The binder covers a patch of loops on a pentapeptide repeat protein from Microseira wollei, where hydrophobic side chains lie among acidic and basic ones.

Target sequence: MLNNADLRNAQLDGVKLVIADLSNADLTHASWRKAKLMGAILRDSNLSGADLSYADLSDADLRNAKLVGAKLVGANLSAADLSGADLSGANLEGAELSDAKL

Starting binder, an 86-residue minibinder: SDGEFTEEEQRRRNRKLIRHLKERIKRTIERIEKKSGGKLKEVVEEEIYKLAKKALKIDDPEDDEKFINILADILSYFEEKLEELQ

Backbone model:
Amino acid sequence: MLNNADLRNAQLDGVKLVIADLSNADLTHASWRKAKLMGAILRDSNLSGADLSYADLSDADLRNAKLVGAKLVGANLSAADLSGADLSGANLEGAELSDAKL
Amino acid sequence: SDGEFTEEEQRRRNRKLIRHLKERIKRTIERIEKKSGGKLKEVVEEEIYKLAKKALKIDDPEDDEKFINILADILSYFEEKLEELQ
């Protein structure tokens, strides 16, 4: 259970947290490059400044997540729920957004 | 929001993820077949291919979350093999 976790600046490249509960977590400036986060619950989390480049966030619950300035280059966000998410300044170059809810 | 799903919402979400993971496994195997020139058996372990075929036929698993993790592991294996063919 990682809900409400404080993982600021964490180095989590390549980790596998499929369907993990990360709701309300503080993940600011964490590095998640190539992480496997399929179906992860990231609702109300703070991912501002995080590096999620090439992460697999398919089917993730990102409702109301803060993604201000996040790097999402090449990330897989297919079927993710981004309703209410703050993507101000996020880099989505090459991201896969098929069936994502915005 | 309290950050919790109802049991019904979680079941629906899990079944959707299962469907999507199965679709991706199928597509990834097809891409390996194409990129290897039809030489799937030279790229992938036979026992893992058999496991994938069995998993793809399961429609009502006893434990959705355990099954999701099995499918994610299967998908990761085939994605790694596809990447090796670049």

Binder helix 1 faces target G39, D56, S58 and D59, helix 3 faces target K16, V18, I19 and K36, and the N-terminal loop reaches target I41 and R43. Every structure and outcome here is computed, and none is measured. Substitutions are always in the binder, and each candidate is made from and compared with the template, the best design up to that point.

## Candidate 1: R24K

R24, on helix 1, forms a salt bridge with target D56 and a hydrogen bond to target S58. With lysine there, predicted affinity decreases, and the template stays. K24 makes both interactions too, so the contacts alone do not explain the loss. Arginine's longer reach and broad guanidinium group may serve the two partners better.

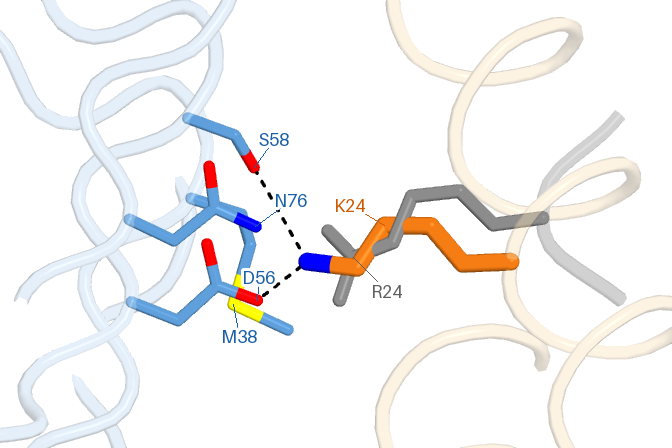
R24K near target D56 and S58, with the old side chain in gray, the new one in orange and target residues in blue. Only one of the repeated predictions is pictured each time, with dashes for its possible hydrogen bonds; the text goes by what most predictions agree on, which may be fewer bonds.

## Candidate 2: R24W+N69P

R24 holds target D56 and S58, while N69 on helix 3 only grazes target K16, V18 and I19. This candidate is expected to be a much weaker binder and is dropped. No reliable binding pose emerges. Tryptophan cannot form the salt bridge and proline tends to break helices, so either could be responsible.

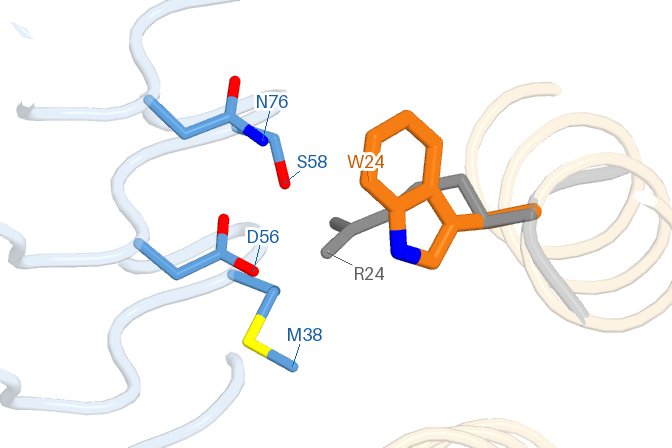
R24W, laid onto the template's pose, near target M38, D56 and S58.

## Candidate 3: N69Q

N69 sits at the edge of contact with target K16, V18 and I19. Predicted affinity increases with glutamine, and N69Q enters the template. Q69 hydrogen bonds to target K16 and to the backbone of V18, and also rests against V18. The extra methylene probably brings the amide within reach of partners that asparagine falls short of.

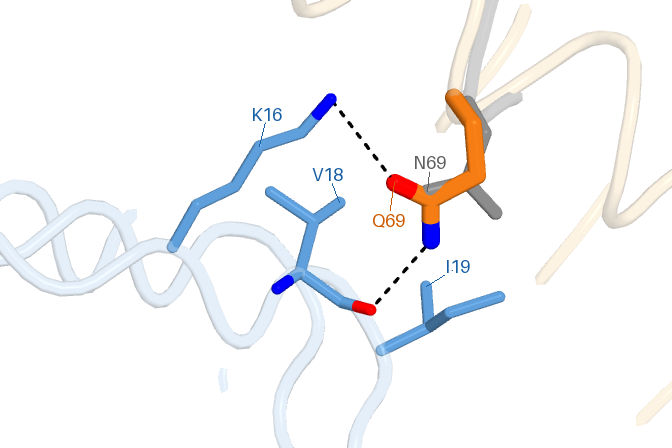
N69Q beside target K16, V18 and I19.

## Candidate 4: E4S+N14H

Neither E4 in the N-terminal loop nor N14 on helix 1 has a lasting target contact. The pair is computed to be favorable, and both are carried forward. S4 hydrogen bonds to target R43 and H14 brushes target I19, while binder E9 loses a salt bridge with target R63. A small hydroxyl side chain may help the loop settle against R43, but the gain cannot be assigned to either substitution.

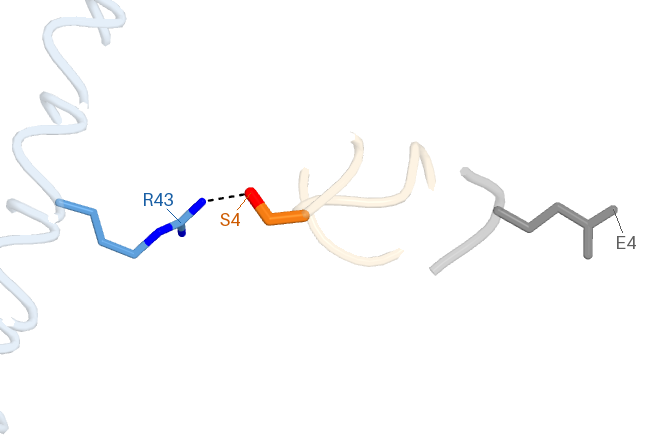
E4S near target R43, with the old binder laid onto the new pose.

## Candidate 5: L21Y+A72V

L21 on helix 1 lightly touches target M38, and A72 on helix 3 lies against target V18. Predicted affinity decreases sharply, so neither is kept. The model finds no dependable pose. Both side chains grow next to the target's hydrophobic patch, which suggests crowding by one or both.

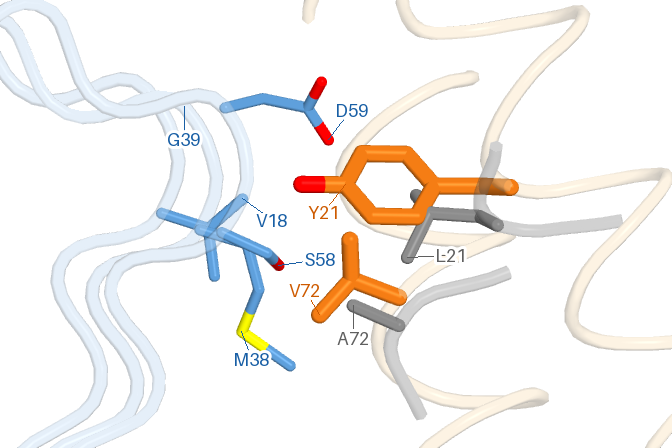
A72V and L21Y around target V18, M38 and D59.

## Candidate 6: F78A+L85A

F78 and L85 are helix 3 residues with no persistent target contact. Predicted affinity is essentially unchanged, and the template stands. The alanines do not engage the target either, consistent with both positions lying outside the interface.

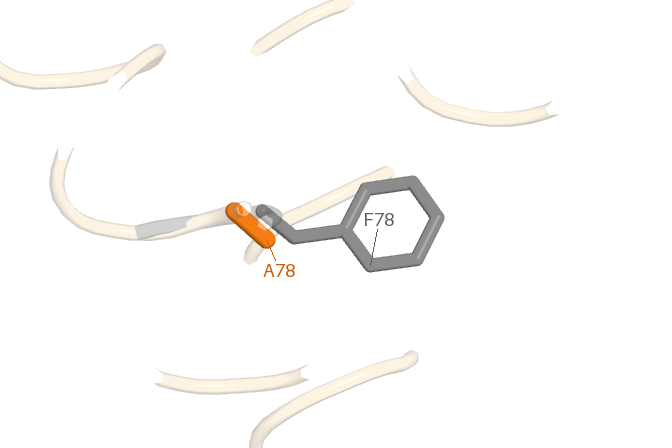
F78A, with no target residue close enough to be drawn.

## Candidate 7: Q10K+L21E

On helix 1, Q10 skims target I41 and L21 skims target M38. The combination is computed to be strongly unfavorable and is discarded. K10 has no steady partner, and E21 only brushes target V18 and M38. Placing a carboxylate beside these hydrophobic residues is a plausible cost, though Q10K may contribute.

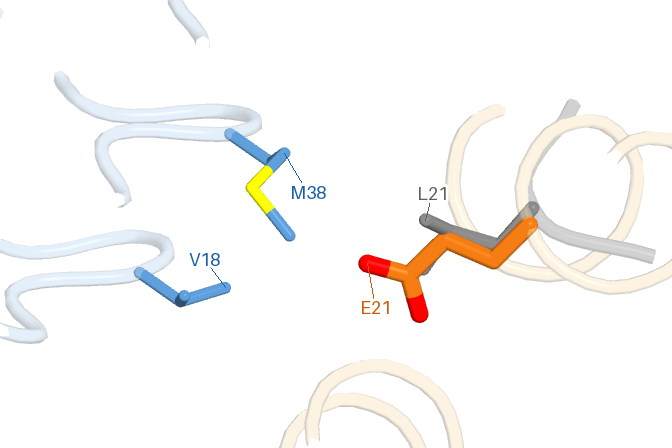
L21E next to target V18 and M38.

## Candidate 8: R24H+I68V

R24 pairs with target D56 and S58, and I68 on helix 3 packs against target I19. A much weaker binder is expected, and the template is retained. H24 makes only glancing contact with target D56 and N76, as does V68 with target V18 and I19. Elsewhere, binder D2 gains a backbone hydrogen bond to target R43, and L21 settles against target M38. These gains apparently cannot offset shortening side chains on both contacting helices.

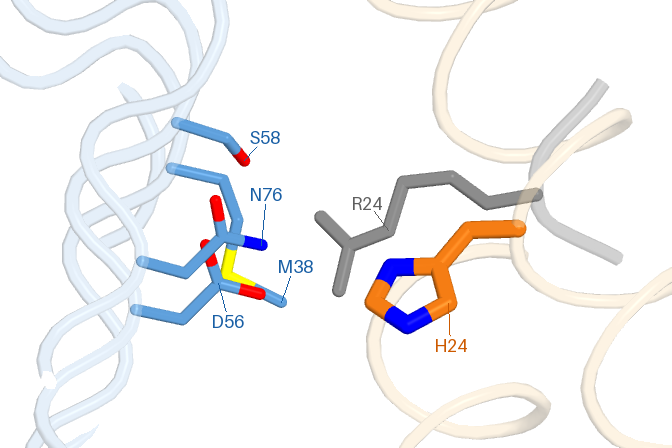
R24H among target M38, D56, S58 and N76.

## Candidate 9: D2E

In the template, D2 of the N-terminal loop forms a salt bridge with target R43. The substitution is computed to be about neutral and is not adopted. E2 has no stable target contact, which suggests that this bridge, at an exposed chain end, contributes little.

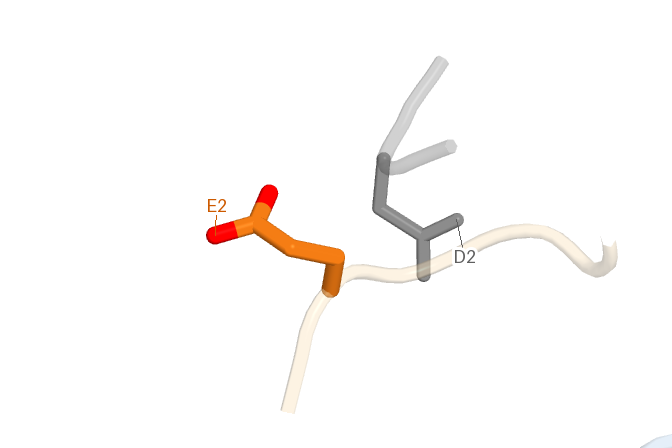
D2E, with the old binder laid onto the new pose and no target residue near enough to show.

## Candidate 10: Q69M+A72V

Q69 hydrogen bonds to target K16 and the V18 backbone, and A72 lies against V18. Predicted affinity stays about level, leaving the template as it is. M69 gives up the hydrogen bonds and packs against target V18 and I19, while V72 contacts target V18 and M38. Binder S76 gains a hydrogen bond to target K36, and binder E79 is no longer close to the like-charged target D56.

These gains may balance the lost hydrogen bonds. Valine can fit at position 72 in this setting, making L21Y the likelier culprit in candidate 5.

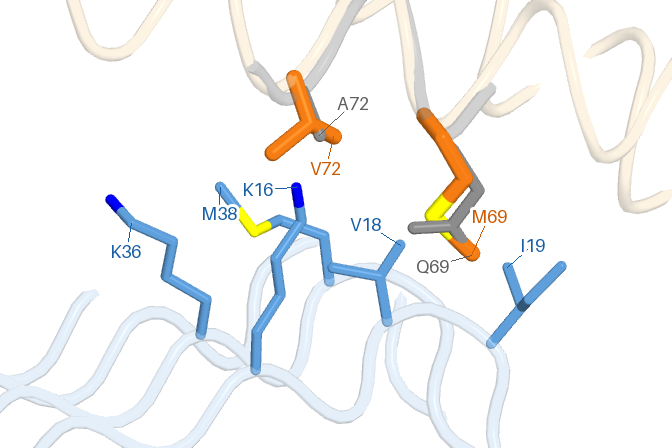
Q69M and A72V with target K16, V18, I19 and M38.

## Candidate 11: F5Y+Y49E

F5 in the N-terminal loop packs against target I41, whereas Y49 on helix 2 has no regular target contact. This candidate is expected to be a stronger binder and becomes the template. Y5 keeps the ring against I41 and adds a hydrogen bond to target D61, while E49 stays out of contact. The new hydroxyl is the most apparent explanation, although an indirect effect of Y49E cannot be excluded.

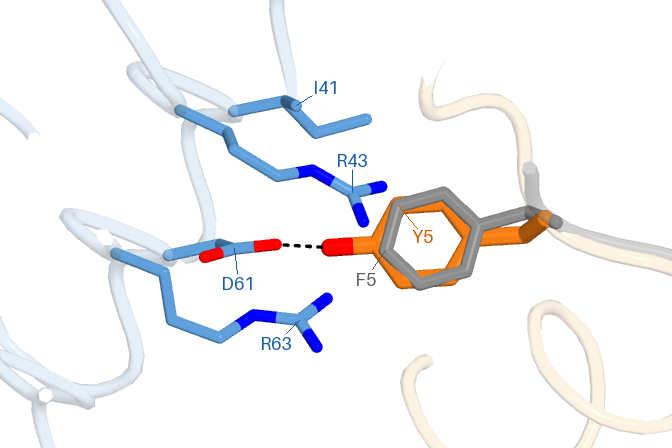
F5Y beside target I41, R43, D61 and R63.

## Candidate 12: S76N

Binder S76, on helix 3, makes marginal contact with target K36 and M38. Asparagine leaves predicted affinity much the same and is not carried forward. The new side chain leans on K36 without a hydrogen bond, a contact that seems to add little.

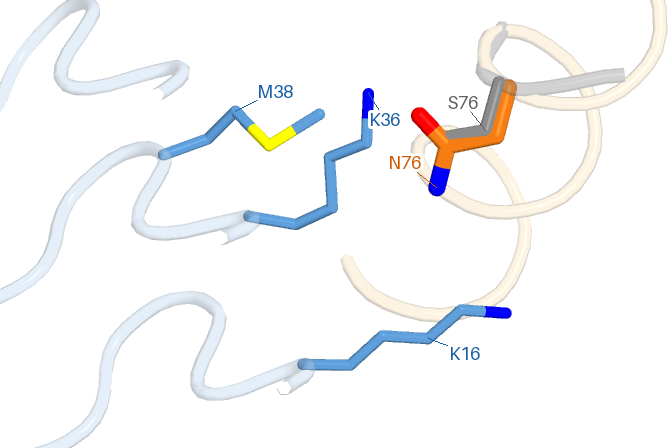
S76N near target K16, K36 and M38.

## Candidate 13: L17F+Q69G

L17 on helix 1 packs against target M38 and D59, and Q69 engages target K16 and V18. Predicted affinity decreases steeply, and the template holds. F17 spreads across target V18, I19, M38, G39 and D59, while G69 scarcely reaches K16. Glycine removes the glutamine's hydrogen bonds and may loosen helix 3. The ring's wider contact either fails to compensate or is itself a source of crowding.

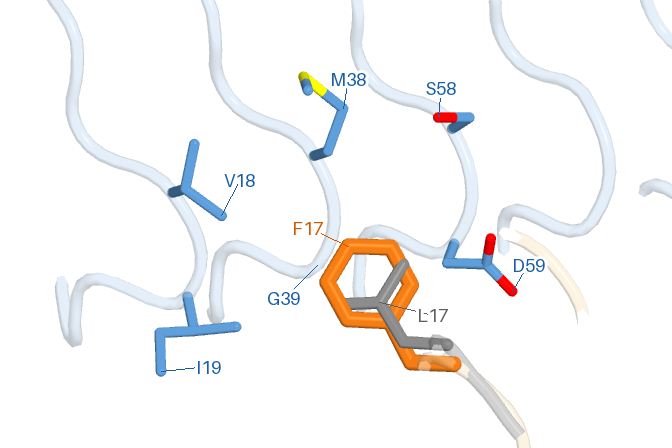
L17F against target V18, I19, M38, G39 and D59.

## Candidate 14: E65D+A72E

On helix 3, E65 rests on target I19 and A72 on target V18. The pair is computed to be highly unfavorable and is set aside. No trustworthy pose is obtained. Aspartate offers less aliphatic surface to I19, and glutamate at position 72 brings a charge up against V18, so both may suit this hydrophobic patch poorly.

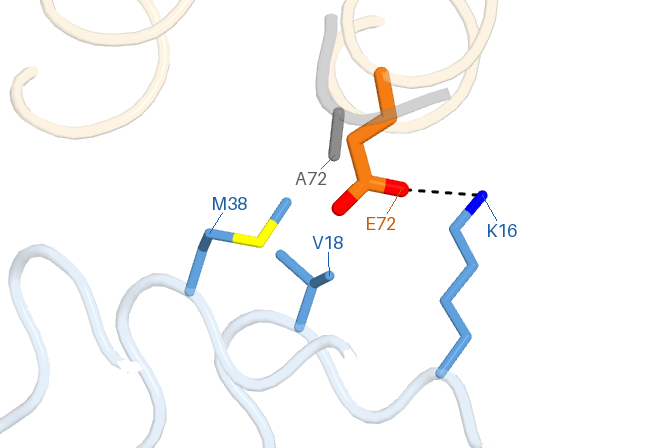
A72E near target K16, V18 and M38.

## Candidate 15: D73G

D73 on helix 3 forms a salt bridge with target K16. With glycine alone substituted, a far weaker binder is expected, and D73 stays. G73 makes no sustained target contact. Losing the charge pair is a likely cause, though glycine's poor helix propensity could add to it.

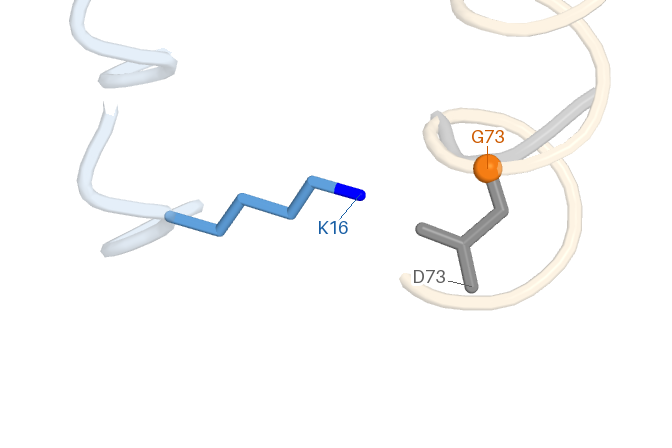
D73G opposite target K16.

## Candidate 16: R13E+L17F

R13 on helix 1 hydrogen bonds to the backbone of target G39, and L17 lies against target M38 and D59. Predicted affinity decreases greatly, so neither substitution is retained. The complex has no well-defined pose. Glutamate cannot donate that hydrogen bond and may be repelled by target D59. L17F is shared with candidate 13, but it has a partner both times, so its own effect is unresolved.

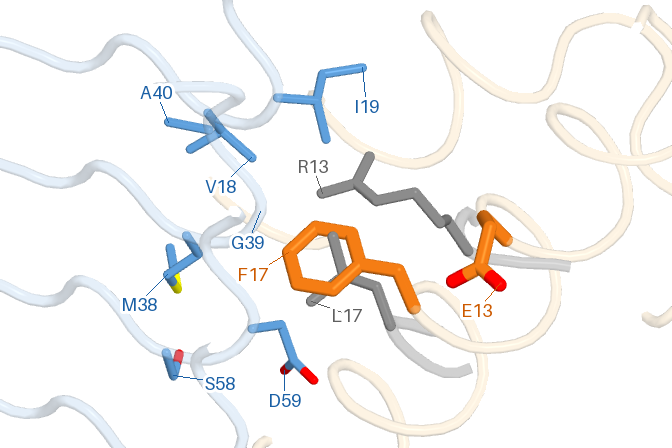
L17F and R13E by target M38, G39, A40 and D59.

## Candidate 17: R24Q+I68Y

R24 bridges to target D56 and S58, while I68 sits against target I19. Together the substitutions are computed to be very unfavorable, and the template is unchanged. The binder is not placed with any confidence. Glutamine lacks the charge to pair with D56, and tyrosine may be too bulky beside I19.

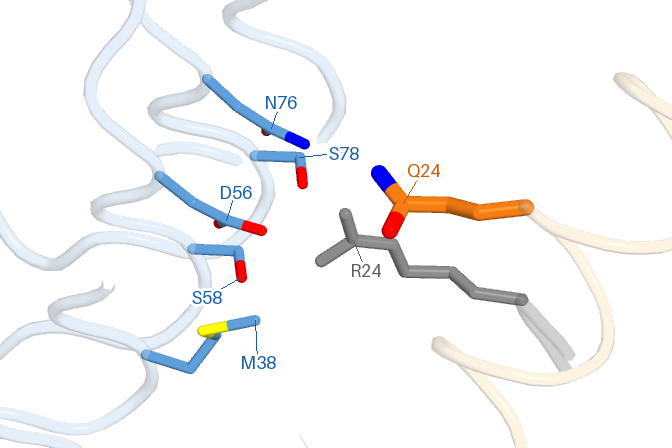
R24Q, laid onto the template's pose, near target M38, D56 and S58.

## Candidate 18: S4E+R24H

In the current template S4 only grazes target R43, and R24 still holds target D56 and S58. This candidate is expected to be a much weaker binder and is not kept. E4 likewise grazes R43, H24 hardly reaches target D56 and N76, and binder Q69 loses its packing against target V18. Because position 4 changes little in contact, the short, mostly neutral histidine is the likelier cause, in line with candidate 8.

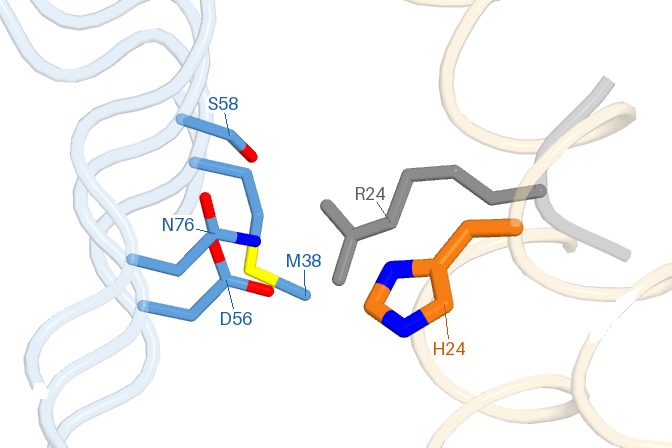
R24H with target M38, D56, S58 and N76.

## Candidate 19: Q69Y

Q69 packs against target V18 and hydrogen bonds to its backbone and to target K16. Predicted affinity decreases with tyrosine, and glutamine remains. Y69 lies against target V18 and I19 but makes neither hydrogen bond. Packing alone seems not to replace them, and methionine breaks even in candidate 10 only alongside A72V and gains elsewhere.

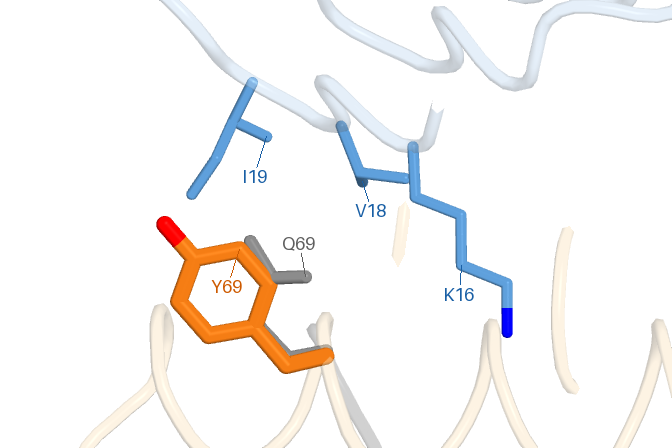
Q69Y next to target K16, V18 and I19.

## What the predictions favor

The best design is the template from candidate 11, carrying E4S+F5Y+N14H+Y49E+N69Q. It has a confidently modelled interface and is expected to be a much stronger binder than the starting design.

Final sequence: SDGSYTEEEQRRRHRKLIRHLKERIKRTIERIEKKSGGKLKEVVEEEIEKLAKKALKIDDPEDDEKFIQILADILSYFEEKLEELQ

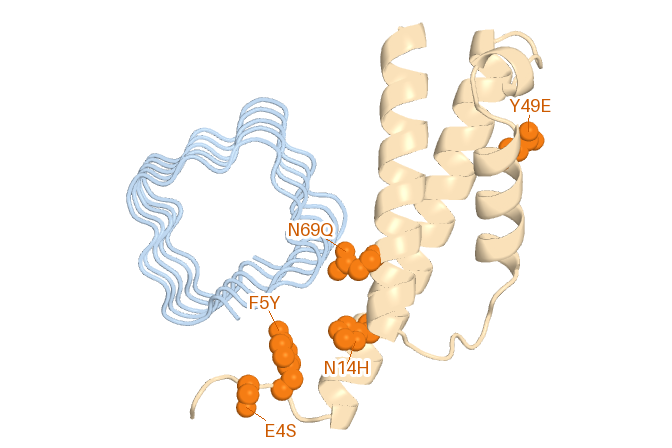
The final complex, with the target in pale blue, the binder in pale orange and side chains that differ from the start as orange spheres.

The predictions favor a binder that covers the target's hydrophobic V18, I19 and M38 with modestly sized side chains and meets the surrounding charges with well-placed polar groups. Single substitutions give the clearest evidence: arginine at binder position 24 for target D56 and S58, glutamine at 69 for target K16 and V18, and aspartate at 73 for K16.

The other preferences rest on paired substitutions or modelled contacts. Binder Y5 offers a ring to target I41 and a hydroxyl to D61, while the G3 backbone bonds to target R43. Binder R13 and H20 hydrogen bond to the target's G39 backbone and D59, respectively. Binder L17, I68, a small nonpolar residue at 72 and the aliphatic stem of E65 supply the packing.

Changes to avoid, by these predictions, are replacing R24, even with lysine, and putting glycine or proline on the contact face of helix 3. Acidic residues at binder positions 13, 21 or 72 and aromatic rings at 17, 21 or 68 are also suspect, though each appears only in a pair. The substitutions tried at binder positions 2, 76, 78 and 85 make little difference to predicted affinity.